Q: The target is the phosphate-specific transport system accessory protein PhoU from Verrucomicrobiota: MNPSRHILQDFDTGLESLRADVLMMASLTDRNLQNAMACLLDGNIELCAVAVADELEIDELEKKIDNDGVEILMRFQPVASDLRHVISTMKVSANLERIADQAVRVAQRARKLTMPSVAEDAHALGPMFMEATSLFRDSVRAFADEDVTLARSIKDRDREIDQINHDITDDFSEKMAVHPERITDYVNLIFIARHLERVGDHAKNIGEEAVYATEAEDIRHRRAEVPAEEPTS

The starting nanobody, numbered sequentially rather than by an antibody scheme, is: QVQLVETGGGLVQPGGSLKLSCAASGSTIRAYDMGWYRQAPGKQRELVATMNGAIPKYSEDSVKGRFTISRDNAKNTVYLQMNSLKPEDTAVYYCNARNQLLPKYNYWGQGTQVTVSS

Predicted complex (target, then binder):
Amino acid sequence: MNPSRHILQDFDTGLESLRADVLMMASLTDRNLQNAMACLLDGNIELCAVAVADELEIDELEKKIDNDGVEILMRFQPVASDLRHVISTMKVSANLERIADQAVRVAQRARKLTMPSVAEDAHALGPMFMEATSLFRDSVRAFADEDVTLARSIKDRDREIDQINHDITDDFSEKMAVHPERITDYVNLIFIARHLERVGDHAKNIGEEAVYATEAEDIRHRRAEVPAEEPTS
Amino acid sequence: QVQLVETGGGLVQPGGSLKLSCAASGSTIRAYDMGWYRQAPGKQRELVATMNGAIPKYSEDSVKGRFTISRDNAKNTVYLQMNSLKPEDTAVYYCNARNQLLPKYNYWGQGTQVTVSS
Repeated sequence: MNPSRHILQDFDTGLESLRADVLMMASLTDRNLQNAMACLLDGNIELCAVAVADELEIDELEKKIDNDGVEILMRFQPVASDLRHVISTMKVSANLERIADQAVRVAQRARKLTMPSVAEDAHALGPMFMEATSLFRDSVRAFADEDVTLARSIKDRDREIDQINHDITDDFSEKMAVHPERITDYVNLIFIARHLERVGDHAKNIGEEAVYATEAEDIRHRRAEVPAEEPTS
Repeated sequence: QVQLVETGGGLVQPGGSLKLSCAASGSTIRAYDMGWYRQAPGKQRELVATMNGAIPKYSEDSVKGRFTISRDNAKNTVYLQMNSLKPEDTAVYYCNARNQLLPKYNYWGQGTQVTVSS
């Protein structure tokens, strides 16, 4: 076998493995969010325990992706779009772990809810949970499919989650004033809303990485003064 | 690429039992909604049972209580335990792995024949 051809195969294999791992991590993170949602909204406490246990595997995948990414950078010294994809994949994995951590925190607080009347109030979080999940799924799809149009849409949609968080926090704060015996449960619900808002923030970060990996454009605070540069040809 | 291989089908008398297995390779089943579908002759493929995470869901009341879906993550395998089999359960049973997050990742096995007759 030609030694240069063998080296290129090893690099391609490394990139494919890294991509497979981050997509598997994203799928497990999505499952983790769904289990946390079922725990909160349906009272399925067993799914809370599943969410906590599954987060351990997500943590291991993040460590593996980080190690493999660094190994690719050290061994092959990729440039241009290949470098951006390795770096963006590692950053996406970090954001996925943070989303999974928020889902675990939701599950842990959901298990602390004690009063039946608060269970109906927890359903008010359903639309927010669905929106955060939808935003997360689209951010991963944008990264996986290199869909820059979808990726750019994430930032504005994250603002809707922020508004829902404000409205829910105000509503639960008013309910605490009327029902002071329920303060602990409403505090847990307010923190759950904040965890969901953080899921939106991390989904936004994944969308920004999708744009960077595909177009070499950093949109985190972007004005339109930096042209897209083609690194080759 | 996920590959799914069903086993455990066969000929059984009414009232009998079979346990179907779906062995997955190429990816972990933890990342997918796993399901069993069946297709009787001349009919469209229909859902029998799914496993969304740890939650089993069953089609119509006719299979609920008789069939149990389960999984073994260490063996990367999903199961369908079928009890009290009836002639109307005769079909080809297919394993499905579906990813709601990434809809293009939707995989089918080749199926295993289950025949229930006297």

A: All structures and binding effects discussed here are computed predictions, not measurements.

Q: The starting binder has no reliable placement on the target, so its CDR3 residue L102 has no assignable contacts. If we introduce L102→E, should we expect improvement?

A: No, expect a decline. The placement stays uncertain with glutamate, so contacts cannot explain why. The starting sequence remains our template, the best design so far.

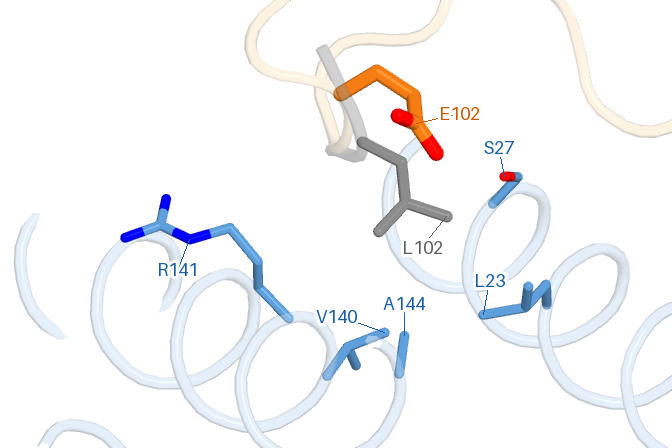
L102→E near target L23, V140 and R141, with the old side chain gray, the new one orange and target residues blue. Only one of the repeated predictions is pictured each time, with dashes for its possible hydrogen bonds; only those that persist from model to model count as bonds in the text.

Q: With L102→S instead, would the binder hold on more firmly?

A: No, less firmly, by prediction. A small polar side chain also leaves the binding mode unresolved, and leucine stays.

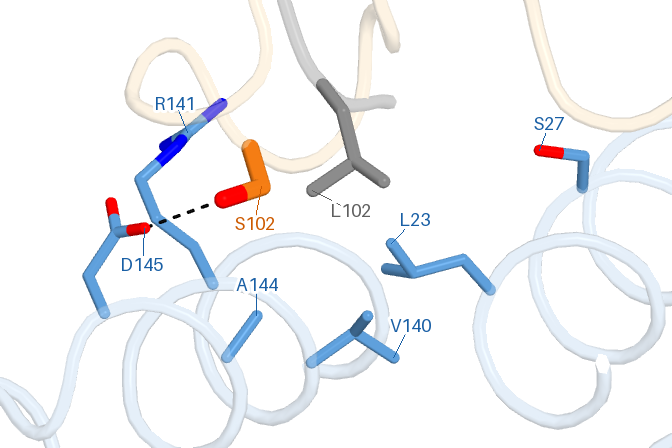
L102→S near target L23, V140 and A144.

Q: Is L102→F expected to increase affinity?

A: Yes, an increase is expected. The binder now takes a defined position, with F102 against target L23, V140 and A144. The ring probably fills this nonpolar helical patch better than leucine, whereas glutamate and serine suit it poorly. This mutant becomes the template.

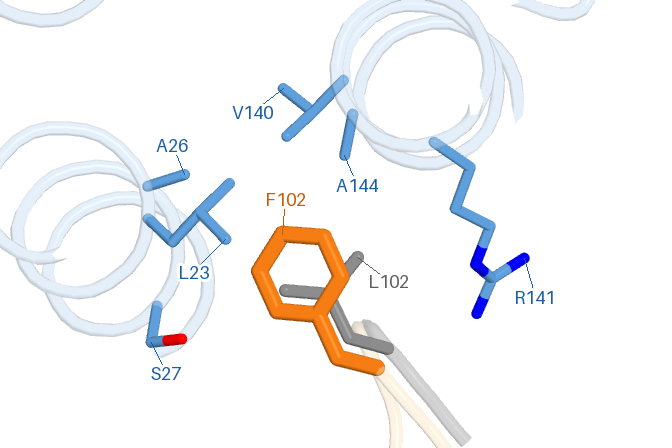
L102→F among target L23, V140, R141 and A144.

Q: In CDR1, R30 forms salt bridges with target D54 and E57 and a backbone hydrogen bond to target R31. What's the binding outcome of R30→Y?

A: A predicted reduction. Tyrosine keeps the backbone bond and lies against target L28, D54 and E57, but loses the salt bridges. The new packing apparently does not compensate, though that need not mean a positive charge is required. The template keeps arginine.

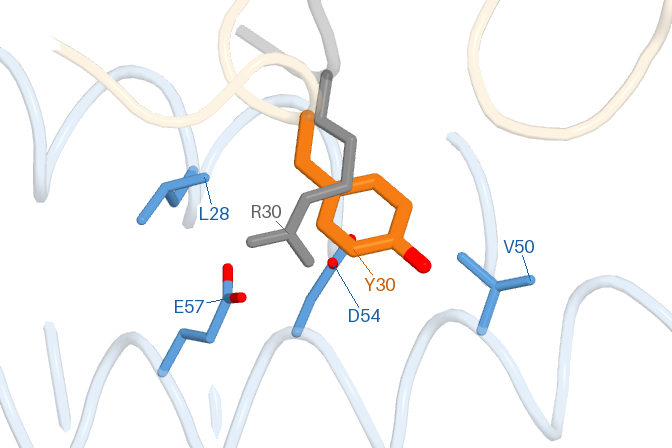
R30→Y beside target L28, D54 and E57.

Q: Consider N52→S in CDR2, where asparagine hydrogen-bonds to target R31. Does it raise, lower or preserve binding?

A: It raises predicted binding, and S52 joins the template. Serine bonds to the same arginine, so the contacts alone do not explain the gain. Its shorter side chain may simply make that bond more comfortably.

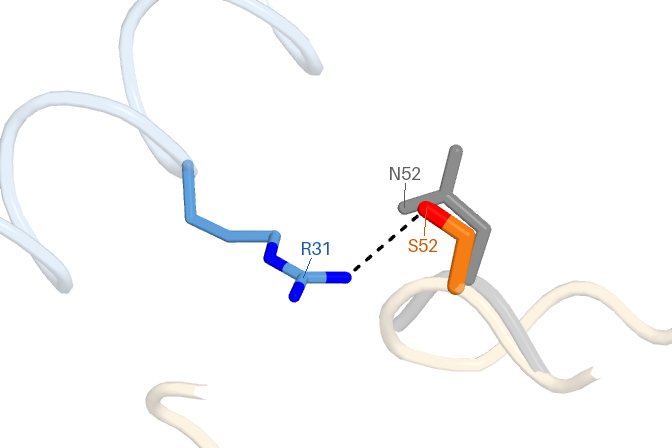
N52→S beside target R31, with the old binder laid onto the new pose.

Q: Binder F102 now rests against target L23, V140, R141 and A144. What does F102→T do to the strength of the complex?

A: It weakens the modelled complex greatly, and the binder loses its defined placement. Threonine is probably too small and polar to cover the patch, consistent with serine's result. F102 stays.

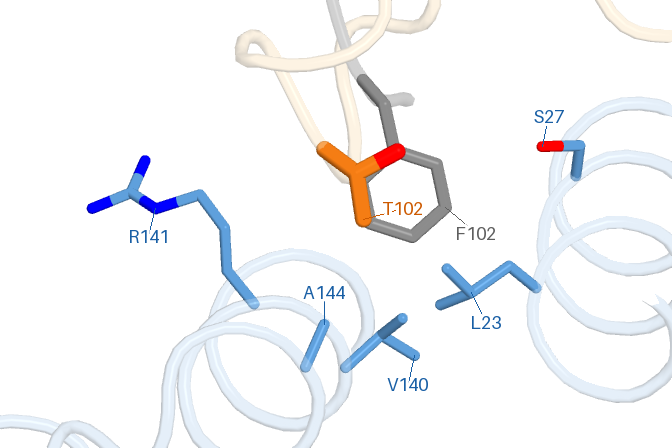
F102→T near target L23, V140, R141 and A144.

Q: In CDR1, Y32 has a backbone hydrogen bond to target R31. In CDR3, L101 touches target A26 and R137 and has a backbone hydrogen bond to target R141. If we introduce Y32→W/L101→D, should we expect improvement?

A: No, expect a steep decline, with no dependable binding mode. Aspartate may be costly to bury where leucine sat, or tryptophan may crowd its loop. The pair cannot separate these effects, and neither mutation is kept.

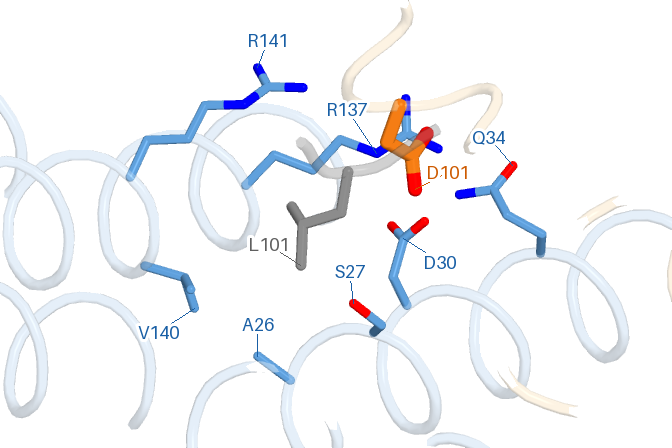
L101→D near target A26, D30, R137 and R141, with the mutant laid onto the earlier design's pose.

Q: With only L101→A, trimming that same leucine, would the binder hold on more firmly?

A: No, far less firmly in the prediction, and its placement is again uncertain. Alanine could still offer the backbone bond, so the leucine side chain's contact with target A26 and R137 seems to be what matters. L101 stays.

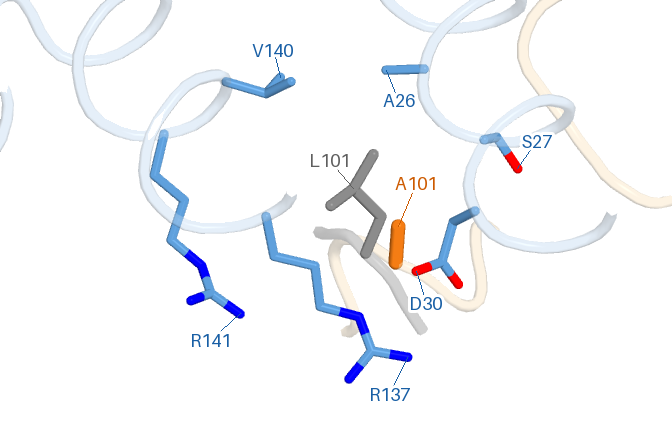
L101→A near target A26, R137 and R141.

Q: Binder R30 still pairs with target D54 and E57, also lying against the latter. Is the charge reversal R30→E expected to increase affinity?

A: Yes, an increase is expected, and E30 enters the template. It makes a backbone hydrogen bond to target R31, but gives up both salt bridges and sits near the like-charged target E57. Elsewhere, binder T28 loses its packing against target M24, while binder Y32 and D33 lose their backbone bond and salt bridge, respectively, to target R31. These mostly unfavorable changes do not explain the gain.

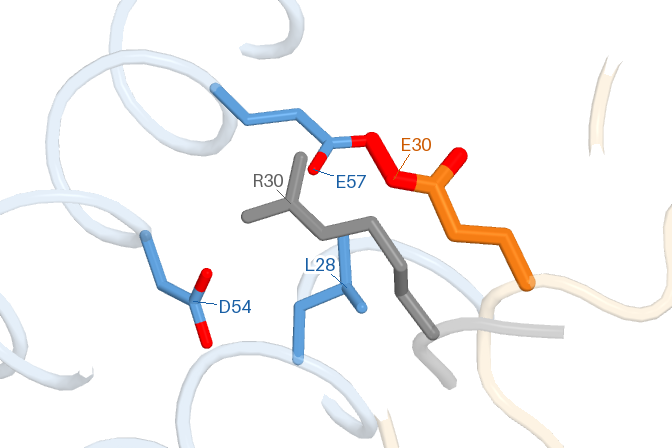
R30→E beside target L28, D54 and E57.

Q: Given that E30 has that backbone bond but an acidic neighbor in target E57, what's the binding outcome of E30→G?

A: A computed reduction. Glycine keeps the bond to target R31 and removes the like-charge pairing, so the contacts offer no explanation. Extra loop flexibility is one possible cost. E30 stays.

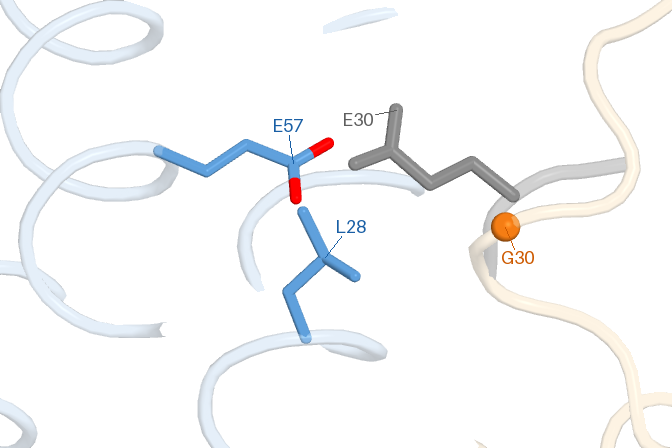
E30→G near target L28 and E57.

Q: Consider E30→P, replacing the same glutamate with a rigid residue. Does it raise, lower or preserve binding?

A: It lowers predicted binding, although the backbone bond to target R31 survives again. Proline and glycine may each disturb the loop's preferred shape, but that would not explain why glutamate also beats arginine. The template is unchanged.

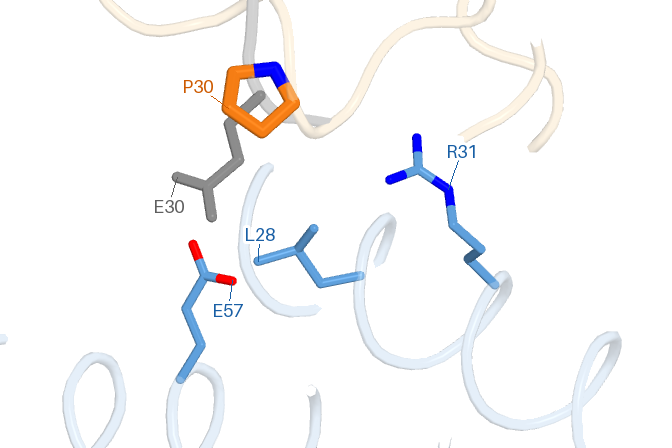
E30→P near target L28, R31 and E57.

Q: In CDR2, I55 rests on target L47, while Y105 in CDR3 only grazes target R19 and L23. What does I55→F/Y105→R do to the strength of the complex?

A: It weakens the predicted complex sharply. F55 still meets target L47 and R105 brushes target L23, but binder K104 loses its salt bridge to target D145. A new positive neighbor might displace K104, or the larger ring might shift the binder. Neither mutation can be blamed alone, and both are dropped.

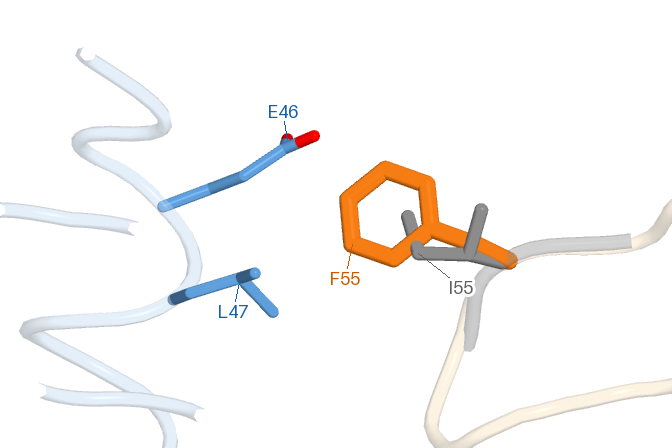
I55→F beside target E46 and L47, with the old binder laid onto the new pose.

Q: Binder T28 makes only glancing contact with target M24, and I55 still sits on target L47. If we introduce T28→N/I55→V, should we expect improvement?

A: Yes, improvement is expected, and both enter the template. N28 packs against target M24, and V55 reaches target L47 and V50. Binder E30 also gains contact with M24, while binder D33 and S52 regain their salt bridge and hydrogen bond to target R31. CDR1 and CDR2 seem to seat better, though the credit cannot be divided between the mutations.

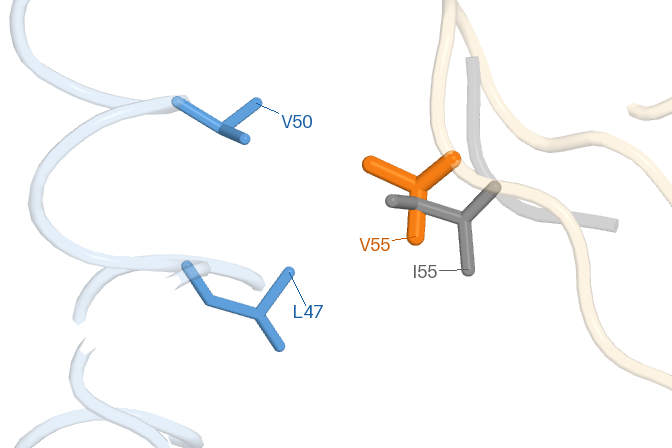
I55→V beside target L47 and V50.

Q: With V55→G, removing the side chain that touches target L47 and V50, would the binder hold on more firmly?

A: No, it is predicted to hold far less firmly. G55 makes no lasting contact, and binder D33 and S52 lose their links to target R31, although binder F102 picks up target A26. Valine probably provides a nonpolar foothold that also steadies those polar interactions, so it stays.

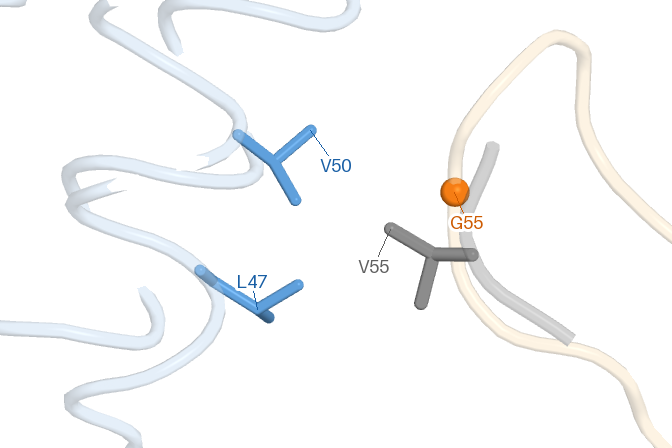
V55→G near target L47 and V50.

Q: Which design comes out best overall?

A: The one carrying T28→N/R30→E/N52→S/I55→V/L102→F. It is predicted to bind far better than the start, with moderate confidence in the modelled interface. Its sequence is: QVQLVETGGGLVQPGGSLKLSCAASGSNIEAYDMGWYRQAPGKQRELVATMSGAVPKYSEDSVKGRFTISRDNAKNTVYLQMNSLKPEDTAVYYCNARNQLFPKYNYWGQGTQVTVSS

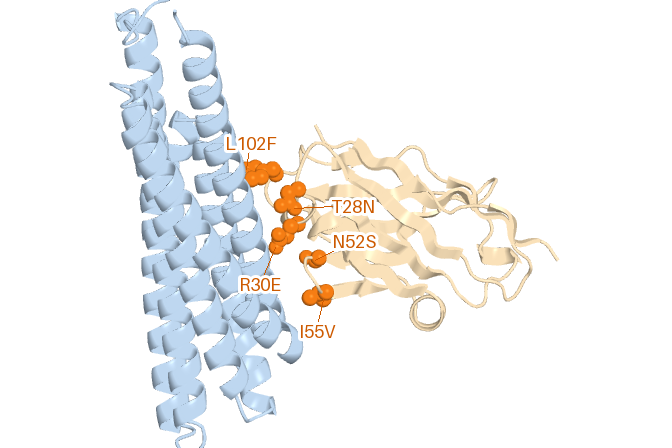
The whole final complex, with the target pale blue, the binder pale orange and side chains that differ from the start as orange spheres.

Q: What does this target want from a binder?

A: The predictions favor two substantial nonpolar side chains in CDR3 against the target's helices. Phenylalanine at 102 covers target L23, V140, R141 and A144, and leucine at 101 meets target A26, D30 and R137. Beside them, binder N99 hydrogen-bonds to target S27, and binder K104 pairs with target D145.

In CDR2, they favor a compact hydrophobic residue such as valine at 55, against target L47 and V50, and serine at 52. That serine shares target R31 with binder D33 and a backbone bond from binder E30, while binder N28, E30 and A31 gather around target M24.

They argue against small or polar residues at binder 101 and 102, glycine at 55, and the combination I55→F/Y105→R. At binder 30 they prefer glutamate to arginine, tyrosine, glycine and proline despite the nearby target E57, so matching charges alone is a poor guide there.